The target is a DUF4219 domain-containing protein from the rust fungus Puccinia striiformis, and the sequence shown may be just one domain of it. The binding site combines a helical surface with strands and loops near the N-terminus.

Target sequence: MADYEAQTGKTNIPLLMETNFLQWSLRMLAYLRHLALSKYVLEPPLLGLAGAAAAAVATKHAEVVHILMNHIHETVFKTVVTPDIAEDPHAIWESIQSRFASASVNNKGRVWLRFM

Starting binder, a 120-residue nanobody: QVQLQESGGGLVQAGGSLRLSCAASGSISSINRMGWYRQAPGKQRELVAAISSSGITIYANSVKGRFTISRDNAANTVYLQMNSLKPEDTAVYYCNVNVEGPGNTTDDYWGQGTQVTVSS

This is the structural model for those sequences.
Amino acid sequence: MADYEAQTGKTNIPLLMETNFLQWSLRMLAYLRHLALSKYVLEPPLLGLAGAAAAAVATKHAEVVHILMNHIHETVFKTVVTPDIAEDPHAIWESIQSRFASASVNNKGRVWLRFM
Amino acid sequence: QVQLQESGGGLVQAGGSLRLSCAASGSISSINRMGWYRQAPGKQRELVAAISSSGITIYANSVKGRFTISRDNAANTVYLQMNSLKPEDTAVYYCNVNVEGPGNTTDDYWGQGTQVTVSS
Repeated sequence: MADYEAQTGKTNIPLLMETNFLQWSLRMLAYLRHLALSKYVLEPPLLGLAGAAAAAVATKHAEVVHILMNHIHETVFKTVVTPDIAEDPHAIWESIQSRFASASVNNKGRVWLRFM
Repeated sequence: QVQLQESGGGLVQAGGSLRLSCAASGSISSINRMGWYRQAPGKQRELVAAISSSGITIYANSVKGRFTISRDNAANTVYLQMNSLKPEDTAVYYCNVNVEGPGNTTDDYWGQGTQVTVSS
């Protein structure tokens, strides 16, 4: 399922830029939900997996990171993804949220409701 | 209009090495991401490795430590060095290029694929 969308590369999601975080975030989450991949950005990775289970999760993680990688403008990508988190879609997602949360991170929920 | 030219596939013994190349040409404004996918018979196409224009890499778990992706931005070319090849690496390998277009839009382009066969 996720390979289909990655193979086509066609989405209605713009590259993440300084000016479009809220639109990008909404569309990216909707896309990931459609692919049944949203948990890999919303929840911390499971720990203690081994063998085939660990390999299956690692495959899903790589798929999600590749999707994110293809929808972030390079000028933003440099600021939110580092080698130490490049294989962790949850950490990347949190880094993006942190990068675009203003100095008033605690207002994230209220700002969202204002735009709804 | 982006053309992708893949090369470097072939038949190799297990434990051997191959280097794949993919050069992008044509009317492009900028290449955002480059990568490699593979598809074995009866399986879905899977990501092998990808690299950003700033050099951040991701690898499928099954190839980490054995494969190295690199790119030459000036030549719009991506490489995949495949070492310690195993029979399970046998697949058609596809180059994938993500190109930034006007208005921050993106398009993916795919090569025709190159066969890699690893004999035991």

Every structure and binding outcome here is computed; nothing was measured. Residues are numbered sequentially along each chain, without an antibody numbering scheme. Each step edits the template, the best binder so far.

Problem: Step 1 makes I56E/N98D, in CDR2 and CDR3. How does it fare?

Solution: The calculation strongly disfavors it. Binder I56 lay against target F77 and P83, and binder N98 against target N70. No reliable pose emerges, but a charge plausibly suits the first, nonpolar patch poorly.

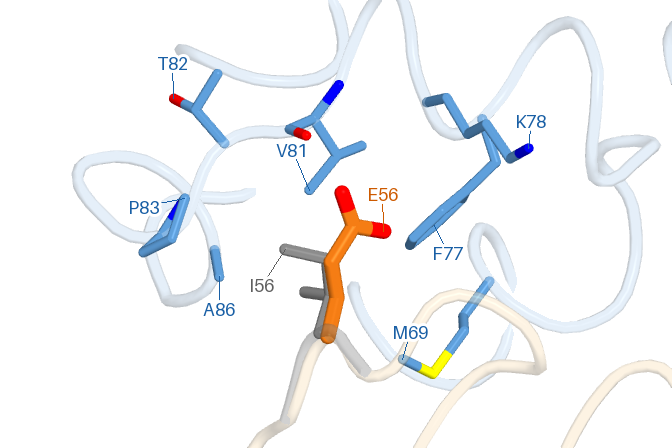
I56E, overlaid on the earlier pose near target F77 and P83, with the old side chain gray, the new one orange and target residues blue. These views use one predicted model apiece and draw its polar contacts as dashes; only those that persist from model to model count as bonds in the text.

Problem: What follows from N32D/N96L, in CDR1 and CDR3?

Solution: Binding is predicted to be severely impaired. Binder N32 only grazed the target around L15 and N70, as did binder N96 at target H66. The variant has no dependable pose, and such faint contacts do not explain why.

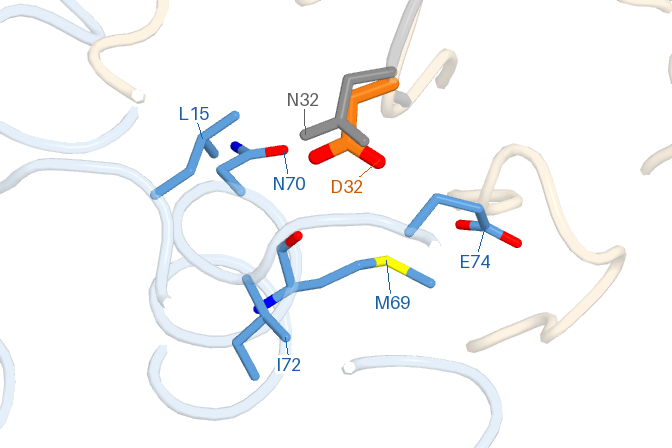
N32D, overlaid on the earlier pose near target L15, N70 and E74.

Problem: Does R33L/N104S, in CDR1 and CDR3, help or hurt?

Solution: It is expected to hurt. Binder R33 formed a salt bridge with target E74 and hydrogen bonds to the backbone of target M69 and I72. Leucine can make neither, and just rests on target M69 and N70. Binder S104 keeps the backbone bond to target L15 but loses contact with target M17.

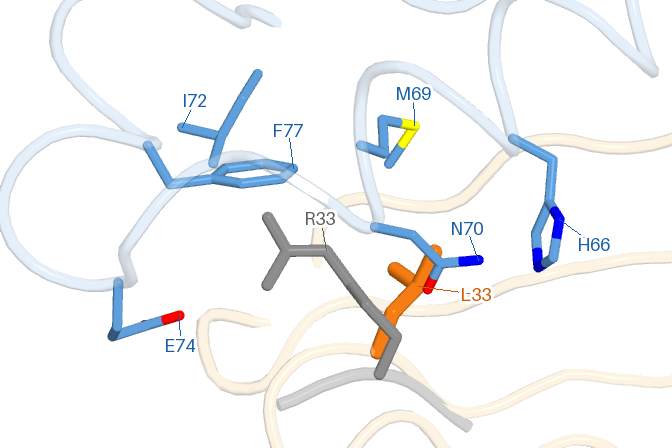
R33L beside target M69, N70 and E74.

Problem: What is the effect of S54V/N98G, in CDR2 and CDR3?

Solution: A much weaker binder is expected. Valine lacks the hydroxyl that binder S54 offered target E74, and glycine removes the side chain that met target N70. Without a credible pose, either loss could be responsible.

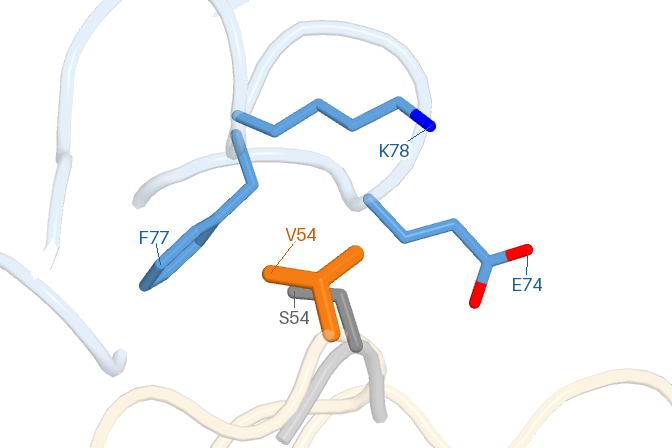
S54V near target E74, F77 and K78.

Problem: How does CDR3 respond to E100P/N104K?

Solution: The pair is heavily disfavored by the calculation. Binder E100 and N104 both engaged target L15, the latter backbone to backbone. Proline may distort this loop, though no trustworthy pose is available to show it.

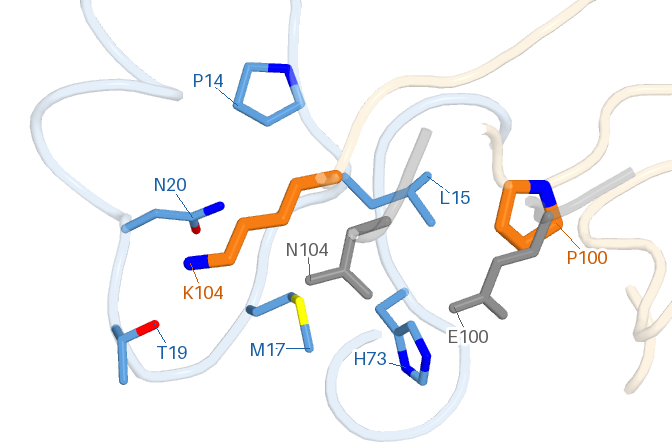
E100P/N104K near target L15 and M17.

Problem: What does S52V/S54R do in CDR2?

Solution: It is expected to hurt badly. Binder S52 touched target F77, and binder S54 hydrogen-bonded to target E74. Arginine might seem a good partner for that glutamate, but no convincing pose results, and the cause stays unclear.

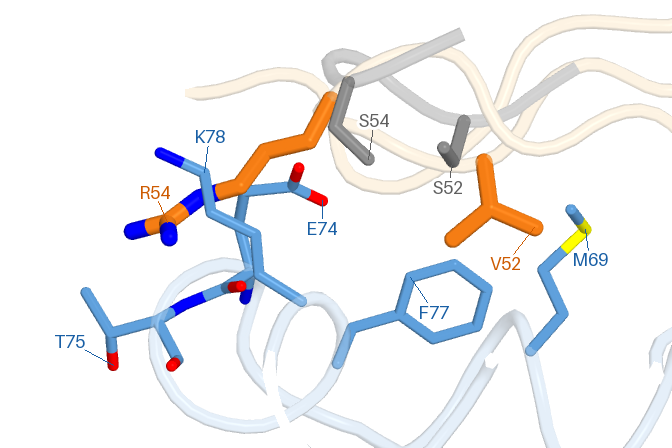
S52V/S54R, overlaid on the earlier pose near target E74 and F77.

Problem: What happens with R33S/D108W, in CDR1 and CDR3?

Solution: Binding is predicted to improve, and this becomes the template. Binder S33 gives up the salt bridge but hydrogen-bonds to target N70. Where binder D108 met only target T8 and G9, tryptophan also reaches target Y4, E5, K10 and T11. Binder T106 gains a backbone bond with target T11. The broad ring may anchor CDR3, although the edits cannot be judged separately.

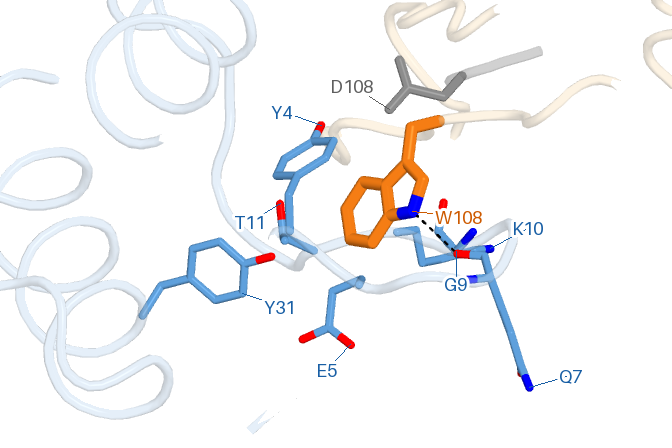
D108W among target Y4, G9, K10 and T11.

Problem: How does N32L/D107R, in CDR1 and CDR3, compare?

Solution: The calculation favors it, so both edits join the template. Binder L32 trades backbone hydrogen bonds at target M69 and N70 for packing against target L15 and N70, and binder N104 regains its backbone bond to target L15. Binder R107 puts a positive charge beside target K10, normally a liability, so the contacts explain the gain only partly.

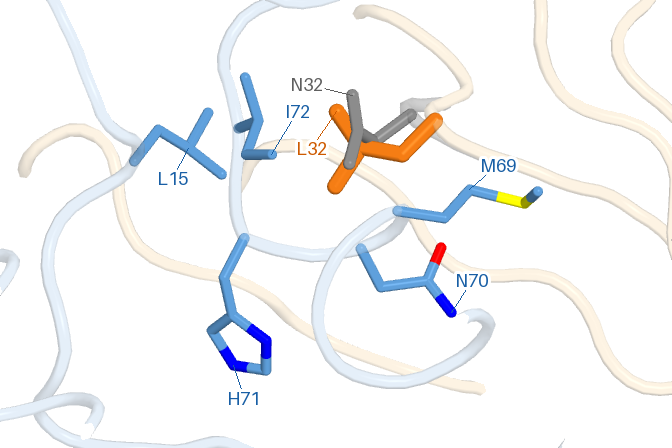
N32L beside target L15 and N70.

Problem: What comes of L32F/I56V, in CDR1 and CDR2?

Solution: The variant is expected to be a far weaker binder. Binder F32 keeps target L15 but loses N70. The shorter binder V56 still meets target F77 but no longer T82 or P83. Both edits preserve hydrophobicity, so shape seems to matter.

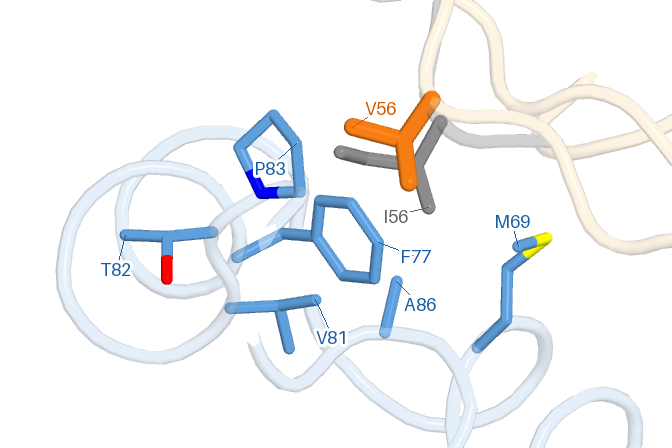
I56V near target F77, T82 and P83.

Problem: How does S33V/I56P, in CDR1 and CDR2, turn out?

Solution: It is predicted to impair binding greatly. The pose shifts: binder V33 leaves target M69 and N70 for E74, and binder P56 leaves the target's F77 patch for K78. Framework Y37 also loses its hydrogen bond to target H66, suggesting widespread disruption.

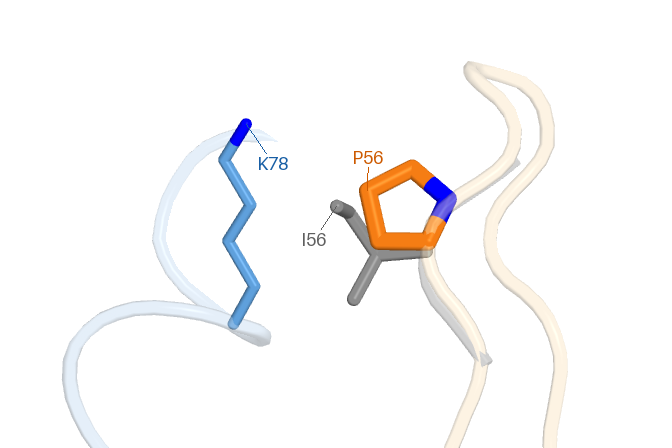
I56P near target K78, with the old binder overlaid on the new pose.

Problem: What about L32F/N96D, in CDR1 and CDR3?

Solution: The calculation disfavors it by a wide margin. Binder F32 and T106 both lose target N70, while binder position 96 still only brushes target H66. Phenylalanine may fit poorly, but it never appears without a second edit.

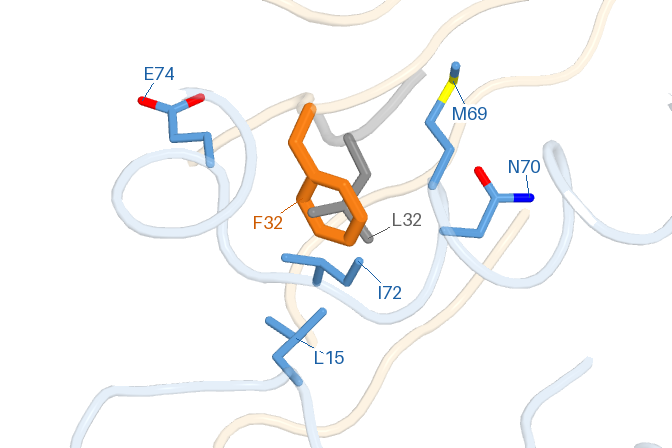
L32F near target L15 and N70.

Problem: What does L32K/S33D do in CDR1?

Solution: A much weaker binder is expected. Two charges replace binder residues that nestled against target L15, M69 and N70. Shedding their water there could be costly, but the pose is too uncertain to tell.

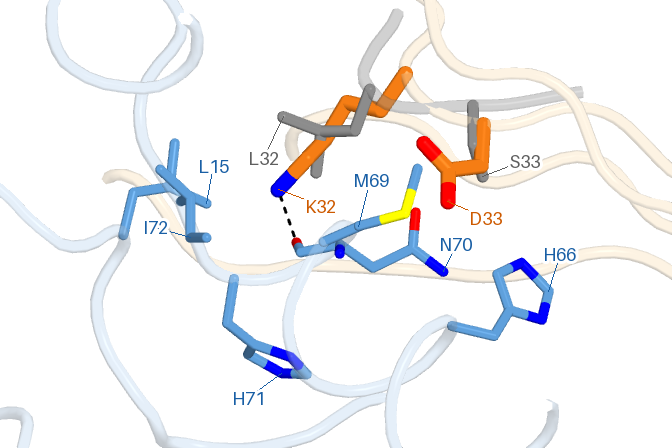
L32K/S33D near target L15, M69 and N70.

Problem: Does N96D/R107Q, in CDR3, help or hurt?

Solution: It is expected to hurt considerably. Binder D96 gains a hydrogen bond to target H66, and binder Q107 removes the like charge at target K10, which it now scarcely contacts. These apparent gains leave the outcome unexplained.

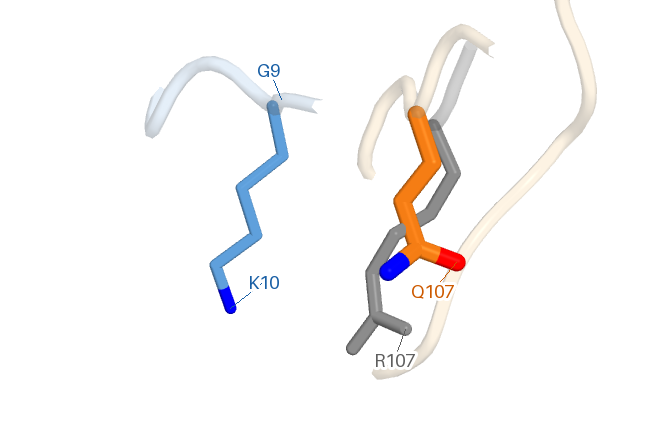
R107Q near target G9 and K10.

Problem: How does N98S/W108L, also in CDR3, fare?

Solution: Binding is predicted to be impaired. Binder S98 adds a hydrogen bond to the backbone of target N70, but binder T106 loses its own. Binder L108 keeps the backbone bond to target G9 yet stops packing against G9 and K10, perhaps because it lacks the flat ring.

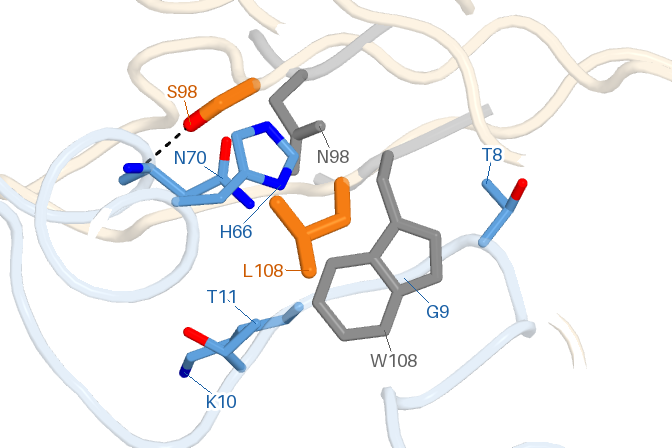
N98S/W108L near target G9, K10, T11 and N70.

Problem: What results from I56T/W108L, in CDR2 and CDR3?

Solution: The calculation strongly disfavors it. Binder T56 retains target F77 but loses T82 and P83. Binder L108 merely skims target G9 and N70, and binder T106 loses its bonds to target T11 and N70. Smaller side chains apparently loosen both regions.

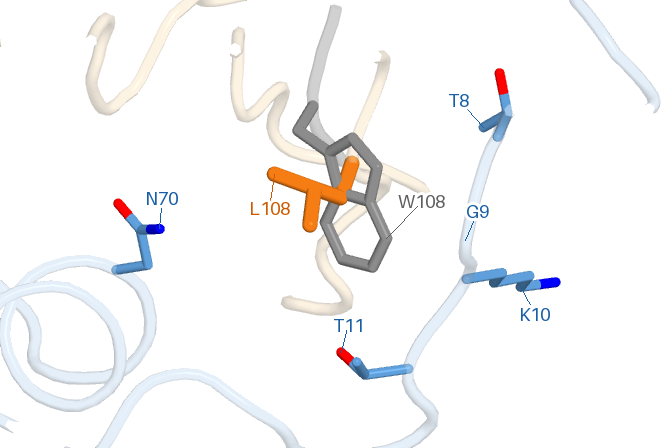
W108L near target G9, T11 and N70.

Problem: What is the effect of S53G/S54L in CDR2?

Solution: Predicted binding is essentially unchanged, and the template stays. Both binder serines were by now marginal to the interface. Binder G53 makes no lasting contact, while binder L54 settles against target E74, F77 and K78. Extra contact need not bring a net gain.

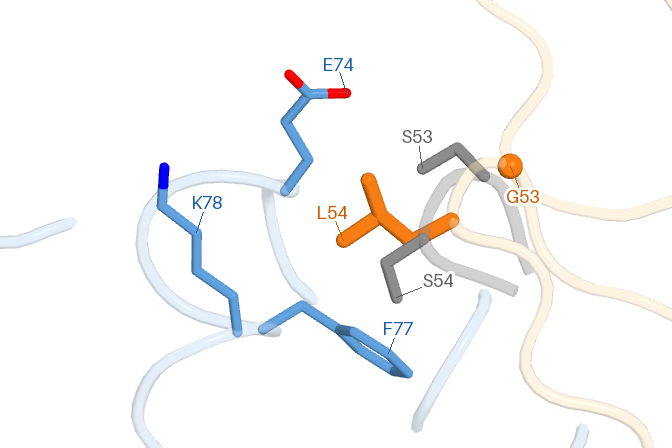
S53G/S54L near target E74, F77 and K78.

Problem: How does CDR3 respond to T106V/W108D?

Solution: Binding is predicted to be sharply impaired. Binder V106 touches target L15 and H71 but loses the hydrogen bonds to target T11 and N70. Binder D108 hardly reaches the strand that tryptophan covered. Losing the hydroxyl and losing the ring may both contribute.

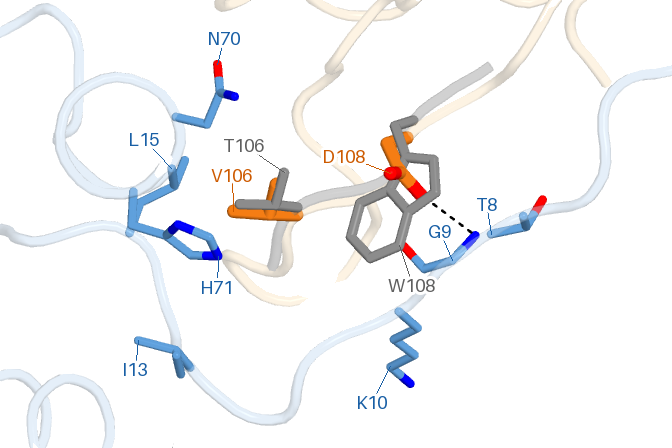
T106V/W108D near target G9, K10, N70 and H71.

Problem: What follows from S52F/N104S, in CDR2 and CDR3?

Solution: It is expected to be a stronger binder and becomes the template. Binder F52 extends serine's contacts with target M69 and F77 to H66 and N70, while binder S104 keeps the backbone bond to target L15. The ring plausibly fills space against the helices, though neither edit appears alone.

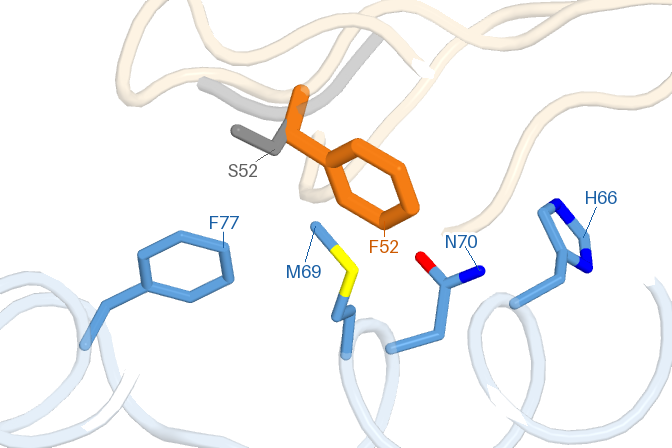
S52F against target H66, M69, N70 and F77.

The best design carries N32L/R33S/S52F/N104S/D107R/D108W. It has a confidently modelled interface and is expected to bind far better than the starting nanobody.

Final sequence: QVQLQESGGGLVQAGGSLRLSCAASGSISSILSMGWYRQAPGKQRELVAAIFSSGITIYANSVKGRFTISRDNAANTVYLQMNSLKPEDTAVYYCNVNVEGPGSTTRWYWGQGTQVTVSS

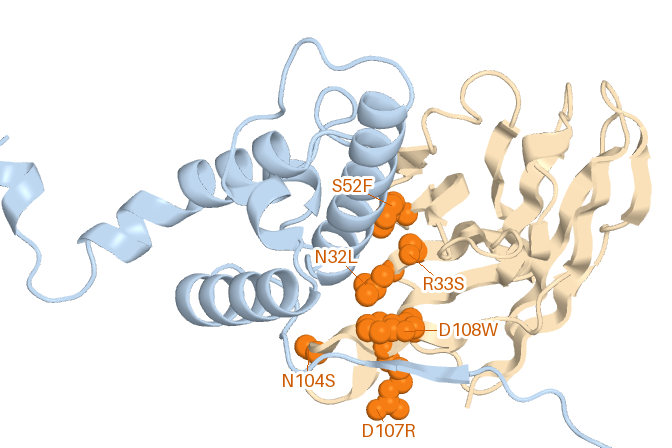
The final complex, with the target pale blue, the binder pale orange and the changed side chains as orange spheres.

The predictions favor a binder that holds two regions of this target, though paired edits make each residue's role an inference. Against the helical face around target H66, M69, N70 and F77, they favor an aromatic ring at binder 52, isoleucine at 56, leucine at 32 and a small hydrogen-bonding serine at 33. Binder Y37, L47 and I58, never edited, complete this face. Along the target's stretch from Q7 to L15, they favor tryptophan at binder 108 and backbone bonds from 104, 106 and 108, with threonine at 106 also bonding to target N70.

The predictions weigh against designs that shrink binder 56 or 108, put phenylalanine at 32 or proline at 56 or 100, or introduce charges at 32, 33, 56, 96 or 98. Overall, they appear to reward close fit more than obvious charge pairing.